# Side-chain variants of a minibinder against a Bilophila IclR-type domain protein

The target was an HTH iclR-type domain-containing protein from Bilophila, of which the sequence used may represent a single domain.

Target sequence: MAELFSSTPYAALTARERIWAAIREMKTVTVREVADRCDAKADAVRGYFTGLVAAGVLDVIHRGTGGKHSVYTLKRDLGVHAPRVRRDGTFLPDSVRSRLWNAMPIFGVFTARDLAMSTTLAESPVSYAEALDYCRWLAQAGYLRDLGDEKFRFIPARHTGVKAPQIVRVTQVYDPNIDKVVTSGQPQGRDDE

The binding site combined a largely nonpolar, helical surface with neighbouring loops of mixed polarity. An 80-residue minibinder faced it with one helix and its first and third strands.

Starting binder sequence: MKKRIRVVEIIGERTVTEKMLKIIEELVNDMRLRLELLKEQGSSFKDFELNLEKEFDPETGKWDVRVVLRLYYEEDEEEQ

The two are predicted to dock like this:
């Protein structure tokens, strides 16, 4: 359990992820205790608690009155991944790439089709093309070994943590007069030239 | 109107270190908890099984691991 979080820097965690980790560790909490522990705003903590209570994940065991704080207890531990929940208690699925990434160590060797089938949801479907595209990018980056026939092997030594690697696009300026990519920077040289 | 059960089965099987086994056990537990939640809230699958079997091999010092996910879907069968 701690292995997954120890591989992800605290600064990379969202407030929701920090709050959830605190709830799981402390078990019985107030909004203020969690806000102080997580360096998070009390309004954000309260909002998240509202959804968790509505979903049956937290339980209110003492309501605050007269200057005393409400006390909550963890009723249902949903595991290391912080649940996404609306204020009305509706559970929201994690991103497609997060679901794909976290299934890879579980199966070890998989086809893109099987990976998509193991992670797809009616409200957030995973297409075979989307899973294949992500697997190919991760294989190019060295997280997977491409075995051919849309089959891949997860490389355990490259397990960096629970957060899915992201595919980012970079816009660059290419100057053909000098055959170079000109990286962004401060203007150089004199204005009179 | 007849009902059919369609099964989607996904199997992961391999030999791993104890460190990797701990990671797999955590992720399988997380997946099980999330599948239970989805089943409770109404999902496209009717039921699921997610099982992890492990056996230590003292000769290699490693673990043989088998993970099986089964997703059960209920489908209507058309009449002629």
């Amino acid at each position: 359990m701690a292995e997954l979080f120890s591989s992800t820097p605290y600064a990379a965690l969202t407030a929701r992820e920090r709050i959830w980790a605190a709830i799981r560790e402390m078990k019985t909490v107030t909004v203020r205790e969690v806000a102080d522990r997580c360096d998070a705003k009390a309004d954000a903590v309260r909002g998240y608690f509202t959804g968790l209570v509505a979903a049956g994940v937290l339980d209110v065991i003492h309501r605050g009155t007269g200057g005393k704080h409400s006390v909550y207890t963890l009723k249902r531990d949903l595991g290391v991944h912080a649940p996404r929940v609306r204020r009305d208690g509706t559970f929201l699925p994690d991103s497609v790439r997060s679901r794909l990434w976290n299934a890879m160590p579980i199966f070890g060797v998989f086809t893109a089709r099987d990976l998509a089938m193991s992670t797809t949801l009616a409200e957030s479907p995973v297409s075979y093309a989307e899973a294949l595209d992500y697997c190919r990018w991760l294989a190019q980056a060295g997280y997977l070994r491409d075995l051919g026939d849309e089959k891949f092997r997860f490389i355990p030594a490259r397990h960096t943590g629970v957060k899915a690697p992201q595919i980012v696009r970079v816009t660059q300026v290419y100057d053909p007069n000098i055959d170079k990519v000109v990286t962004s920077g401060q203007p150089q040289g004199r204005d009179d030239e | 109107m007849k009902k059919r059960i369609r099964v989607v089965e996904i199997i992961g099987e391999r030999t791993v270190t104890e460190k990797m086994l701990k990671i797999i056990e955590e992720l399988v537990n997380d997946m099980r908890l999330r599948l239970e939640l989805l089943k409770e809230q109404g999902s496209s699958f009717k039921d699921f099984e997610l099982n992890l079997e492990k056996e230590f091999d003292p000769e290699t010092g490693k673990w043989d691991v088998r993970v099986v996910l089964r997703l059960y879907y209920e489908e209507d069968e058309e009449e002629q």

The target's helical surface included Pro105, Ile106, Phe107, Met117 and Ser118, while its loops presented Arg76, Leu78, His81, Phe91 and Leu121. All structures and effects on binding described here were computational predictions, not measurements. Each design was compared with its parent sequence, the best-ranked binder up to that point.

## 1. Leucine 37 to isoleucine

Swapping leucine 37 to isoleucine in the binder helix was predicted to be neutral. Leu37 rested against target Phe91, and Ile37 kept that contact while also reaching target Leu78. The two side chains share their size and nonpolar character, and the altered branching brought no evident advantage. The starting binder remained the parent sequence.

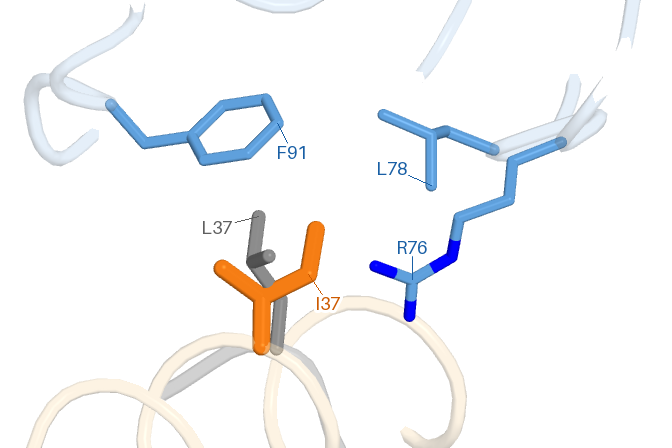
Binder leucine 37 to isoleucine beside Arg76, Leu78 and Phe91, with the old side chain in gray, the new one in orange and the target residues in blue. Throughout, dashed lines are the polar contacts of just the one model drawn; the text follows the consensus of the predictions, so the two can differ.

## 2. Glutamate 53 to serine

A neutral effect was predicted for glutamate 53 to serine, in the binder's second strand. Neither residue made a lasting contact with the target, which probably explained why the charge could be removed without consequence. The swap was not carried forward.

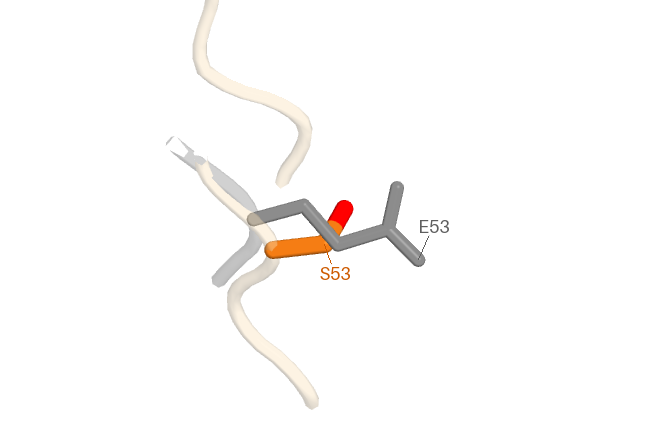
Binder glutamate 53 to serine, with no target residue near enough to be drawn.

## 3. Valine 67 to methionine

Changing valine 67 to methionine in the third strand was predicted to be strongly deleterious. Val67 lay against target Ile106, whereas Met67 touched both Ile106 and Phe107. Elsewhere, binder Ile23 lost its contact with target His159. The longer side chain may have crowded a closely fitted region and disturbed the seating of the helix. Valine was retained.

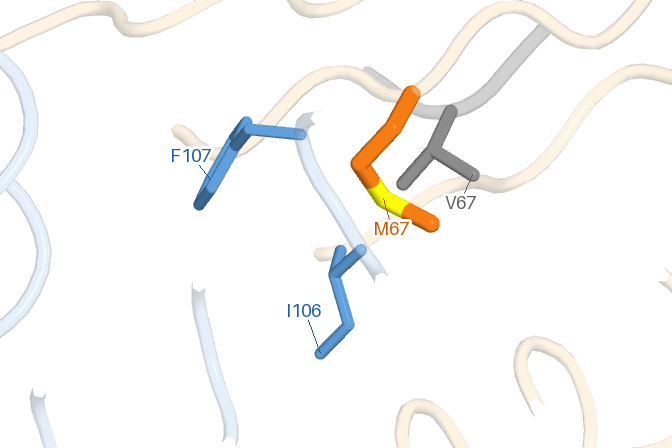
Binder valine 67 to methionine beside target Ile106 and Phe107.

## 4. Glutamate 13 to phenylalanine and leucine 33 to methionine

Together, glutamate 13 to phenylalanine and leucine 33 to methionine were predicted to be deleterious. Position 13, in the first strand, only grazed target Phe107 with either side chain, and position 33, in the helix, stayed against target Leu78. These unchanged contacts did not explain the decline, nor could it be assigned to either swap. Both were discarded.

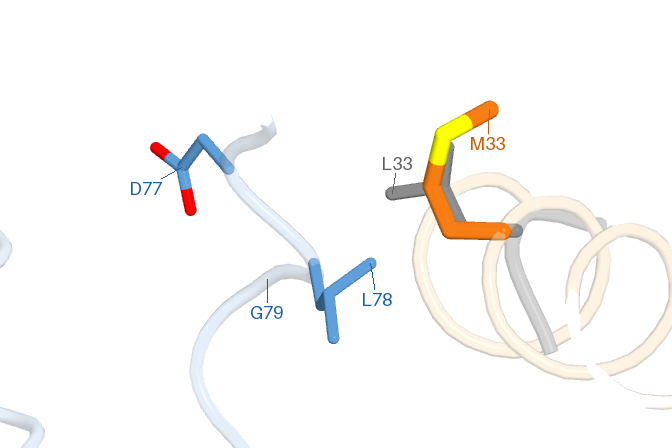
Binder leucine 33 to methionine beside target Asp77, Leu78 and Gly79.

## 5. Glutamate 13 to methionine

The single swap of glutamate 13 to methionine was predicted to be neutral. Methionine, like glutamate, merely brushed target Phe107, although binder Glu26 gained a contact with target Val80. Position 13 seemed too peripheral to reward a nonpolar side chain. Because methionine differs from phenylalanine, this result did not settle which swap had harmed design 4. The parent sequence was unchanged.

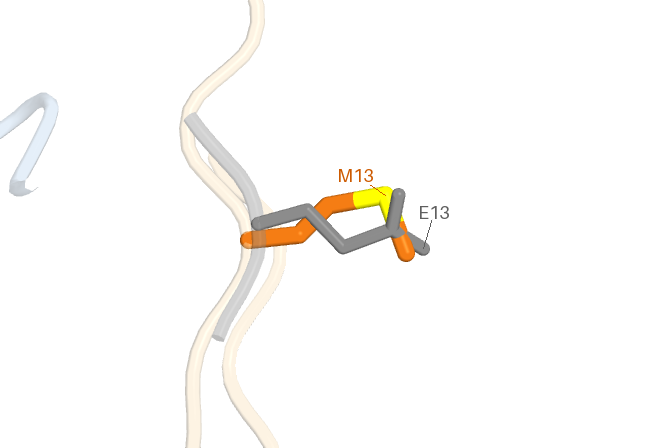
Binder glutamate 13 to methionine, with no target residue within drawing range.

## 6. Valine 67 to leucine

For valine 67 to leucine, the predicted effect was strongly deleterious. Like methionine before it, Leu67 extended from the third strand to touch target Phe107 as well as Ile106. Both larger nonpolar residues thus fared poorly, suggesting that this space suited a compact side chain. The preference of β-branched valine for strands may also have mattered, and Val67 stayed in place.

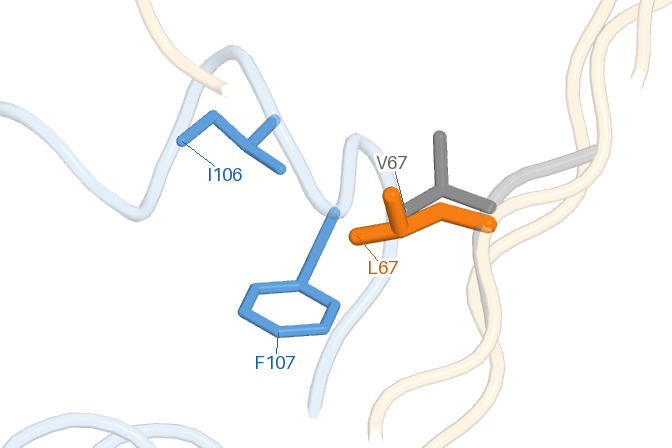
Binder valine 67 to leucine next to target Ile106 and Phe107.

## 7. Valine 8 to methionine

In the first strand, valine 8 to methionine was predicted to be deleterious. Either residue contacted target Met117, and binder Gln41 gained a hydrogen bond to the backbone of target Gly89, so the contacts offered no clear cause. Possibly a flexible chain supported the strand less well than valine while finding no new partner. The swap was dropped.

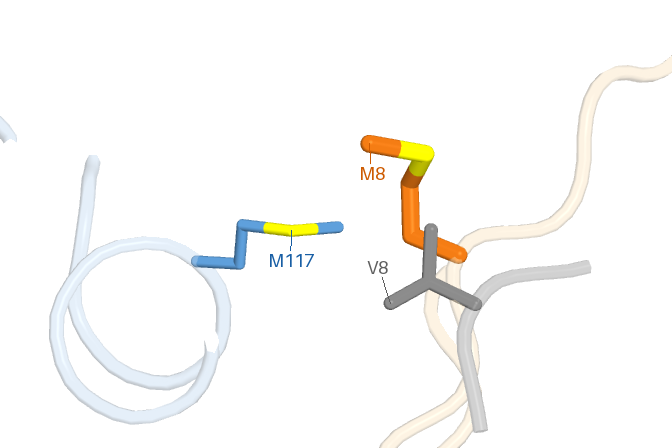
Binder valine 8 to methionine beside target Met117.

## 8. Arginine 14 to glutamine

Swapping arginine 14 to glutamine, also in the first strand, was predicted to be beneficial. Arg14 had formed a hydrogen bond to the backbone of target Pro105 and lain along Phe107 and Gly108. Gln14 gave up that packing but bonded to the backbones of both Pro105 and Ile106. Carbonyl groups are often exposed near the end of a helix, and the shorter, uncharged amide may have met them with better geometry. This design became the parent sequence.

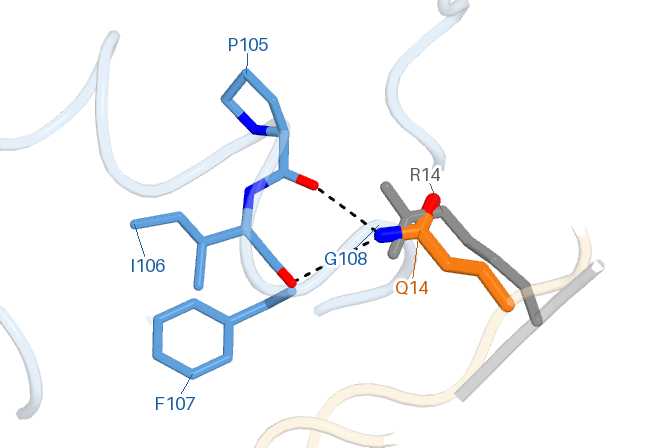
Binder arginine 14 to glutamine beside target Pro105, Ile106, Phe107 and Gly108.

## 9. Methionine 20 to histidine and leucine 37 to isoleucine

The paired helix swaps of methionine 20 to histidine and leucine 37 to isoleucine were predicted to be beneficial. His20 sat against target Pro156, as methionine had, while Ile37 again added target Leu78 to its contact with Phe91. New hydrogen bonds appeared at the end of the binder helix and in the following loop: Gln41 to the backbone of target Phe91, Ser43 to target Glu123, and Ser44 to the backbone of target Ala122.

These bonds suggested that the binder had settled more closely against the target loops. Ile37 alone had been neutral in design 1, but in a different parent sequence, and His20 was never examined alone, so the credit belonged to the pair. Both swaps were carried forward with Gln14.

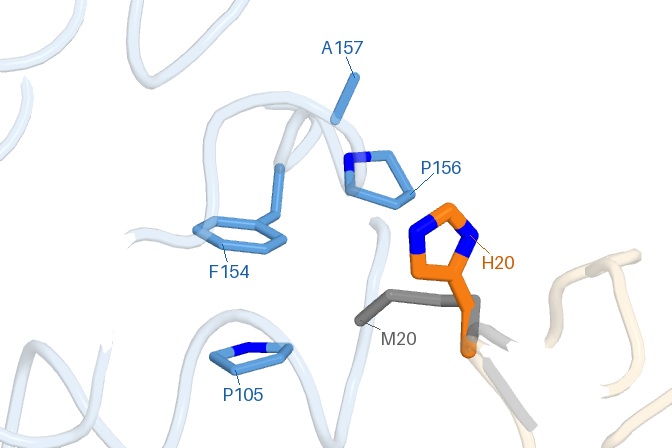
Binder methionine 20 to histidine among target Pro105, Phe154, Pro156 and Ala157.

## 10. Glycine 12 to phenylalanine and leucine 27 to tryptophan

Combining glycine 12 to phenylalanine with leucine 27 to tryptophan was predicted to be strongly deleterious. In the parent sequence, Gly12 in the first strand skimmed target Phe107, and Leu27 in the helix nestled among target Phe5, Pro105 and Ile106. The variant could not be placed reliably on the target, leaving its contacts unknown. Tryptophan may have overfilled the space around position 27, or phenylalanine may have clashed where glycine left room. Neither swap was kept.

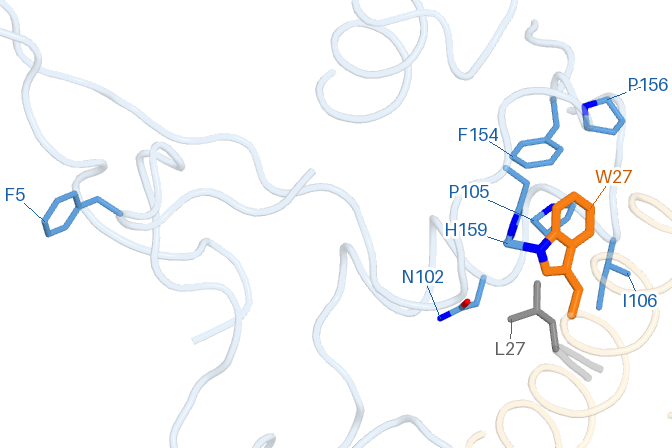
Binder leucine 27 to tryptophan, with surrounding target residues including Phe5, Asn102, Pro105 and Ile106.

## 11. Leucine 38 to phenylalanine

A beneficial effect was predicted for leucine 38 to phenylalanine, late in the binder helix. Leu38 had reached only target Leu121, whereas Phe38 also met Phe91, Leu92 and Pro93. The broad ring probably filled a nonpolar space between two target loops that leucine had left partly open. This apparently outweighed the loss of the hydrogen bond from binder Ser44 to the backbone of target Ala122, and Phe38 joined the parent sequence.

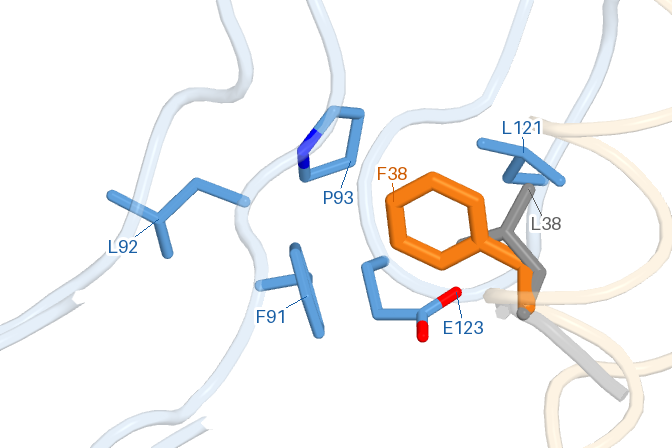
Binder leucine 38 to phenylalanine among target Phe91, Leu92, Pro93, Leu121 and Glu123.

## 12. Glycine 12 to serine and glutamate 53 to serine

The design carrying glycine 12 to serine and glutamate 53 to serine was predicted to be neutral. Gly12 had made only glancing contact with target Phe107 and Val109, while Ser12 leaned on Phe107 and formed a hydrogen bond to its backbone. Position 53 still had no stable partner on the target. The new bond may only have repaid the cost of displacing water from the polar groups. Neither swap was adopted.

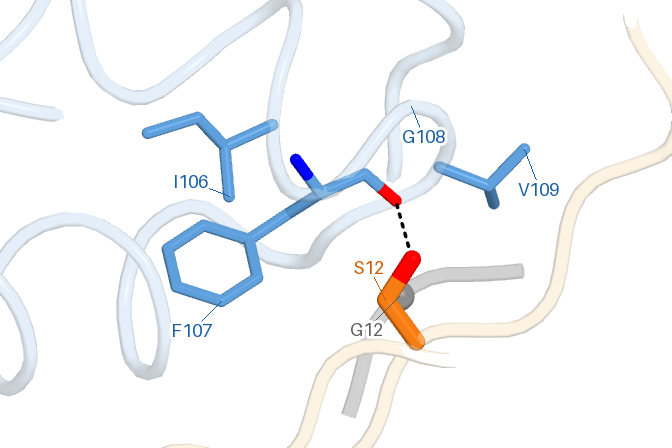
Binder glycine 12 to serine beside target Ile106, Phe107, Gly108 and Val109.

## 13. Isoleucine 23 to histidine

Within the helix, isoleucine 23 to histidine was predicted to be neutral. Ile23 had made a nonpolar contact with target Leu4; His23 instead formed a hydrogen bond to that residue's backbone and lay against Phe5. Binder Leu27 meanwhile lost touch with target Asn102. The gains and losses appeared to cancel, and the parent sequence stood.

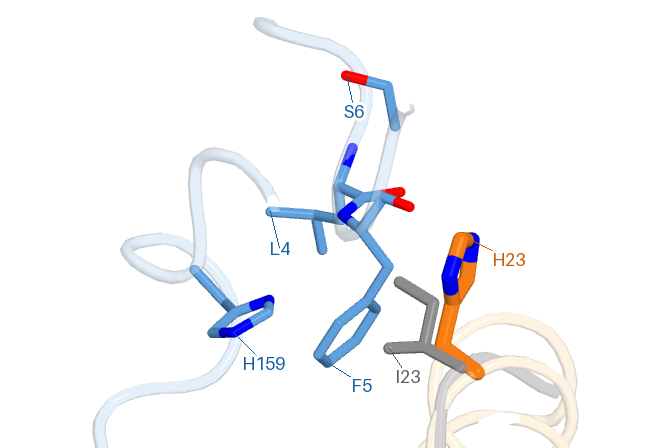
Binder isoleucine 23 to histidine near target Leu4, Phe5, Ser6 and His159.

## 14. Glutamate 26 to aspartate

Shortening glutamate 26 to aspartate was predicted to be neutral. Glu26 had reached from the helix to target Leu4 and Val80, while Asp26 kept the charge but held no persistent contact. That packing therefore seemed to contribute little, as might be expected of an acidic residue against nonpolar partners. Glutamate was retained.

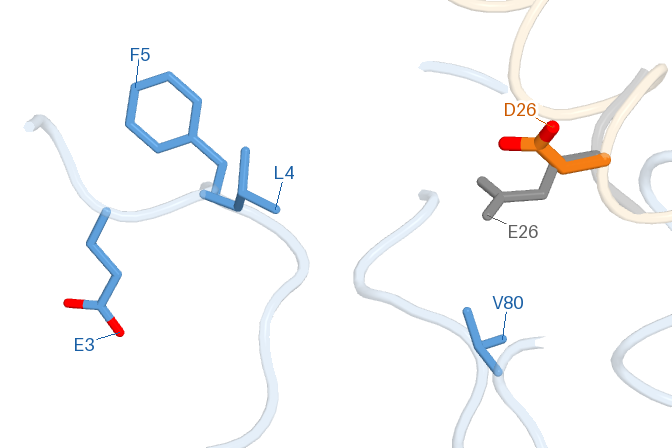
Binder glutamate 26 to aspartate near target Glu3, Leu4, Phe5 and Val80.

## 15. Leucine 71 to glutamate

The third-strand swap of leucine 71 to glutamate was predicted to be strongly deleterious. Leu71 had only lightly touched target Met117 and Ser118, and Glu71 made no sustained contact, yet the whole binder shifted. Binder Val8 parted from target Met117, and binder Ile10 from target Phe107 and Asp114. In the new position, binder His20 bonded to the backbone of target Pro105 and touched Phe154, and binder Ile23 met Pro105, but these gains evidently did not compensate. Leucine may have supported the nonpolar face of the sheet, where a charge would be costly to bury. The swap was rejected.

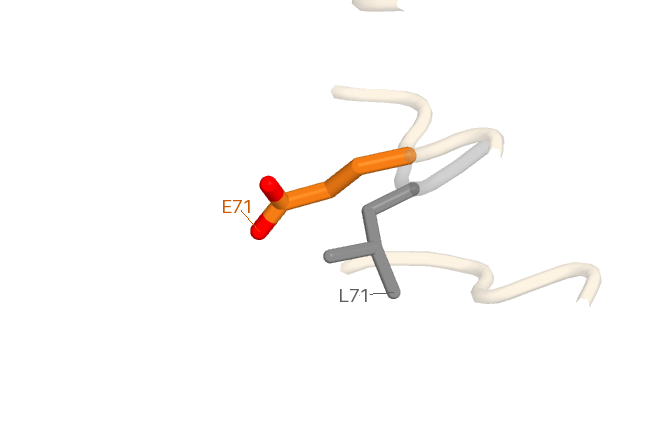
Binder leucine 71 to glutamate, with the parent binder superimposed on the new pose and no target residue close enough to be drawn.

## The best design and what the target favored

Design 11 was the best overall. It carried arginine 14 to glutamine, methionine 20 to histidine, leucine 37 to isoleucine and leucine 38 to phenylalanine. It ranked far above the starting binder in the predictions, and its interface was modelled with confidence.

Final binder sequence: MKKRIRVVEIIGEQTVTEKHLKIIEELVNDMRLRLEIFKEQGSSFKDFELNLEKEFDPETGKWDVRVVLRLYYEEDEEEQ

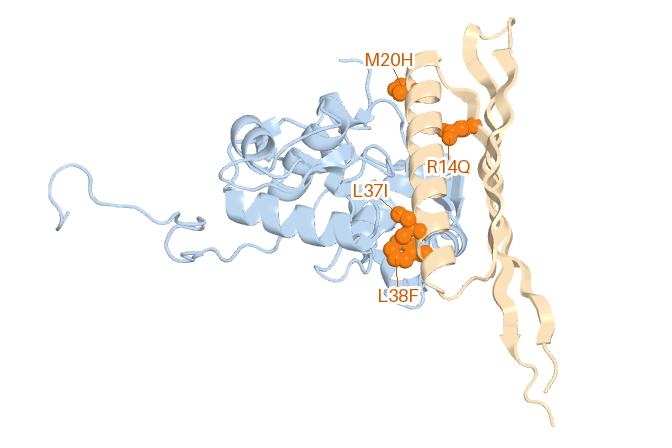
The whole final complex, with the target in pale blue, the binder in pale orange and the side chains that differ from the start as orange spheres.

The predictions favored a nonpolar centre, with binder Ile10, Leu27, Val28, Met31, Val67 and Leu69 covering the target around Ile106 and Phe107, and binder Val8 meeting target Met117. Compact valine was preferred at positions 8 and 67. Added bulk was rewarded at position 38, where an aromatic ring spanned the target loops next to binder Ile37.

Around this centre, the favored polar residues often engaged the target backbone, as did Gln14 and, in the final model, His20, whose benefit was seen only together with Ile37. Binder Asp30, Arg34, Gln41 and Ser43 supplied further hydrogen bonds, and Glu40 formed a salt bridge with target Arg76, although none of these was varied. Binder positions 13, 23, 26 and 53 each tolerated a single swap without gain.

The predictions argued against longer side chains at positions 8 and 67, a negative charge at position 71, large aromatics at positions 12 and 27 together, and the pairing of Phe13 with Met33. Overall, they favored a binder that preserved the close nonpolar fit of its sheet, offered an amide to the target backbone at Pro105 and Ile106, and placed an aromatic ring between target Phe91 and Leu121.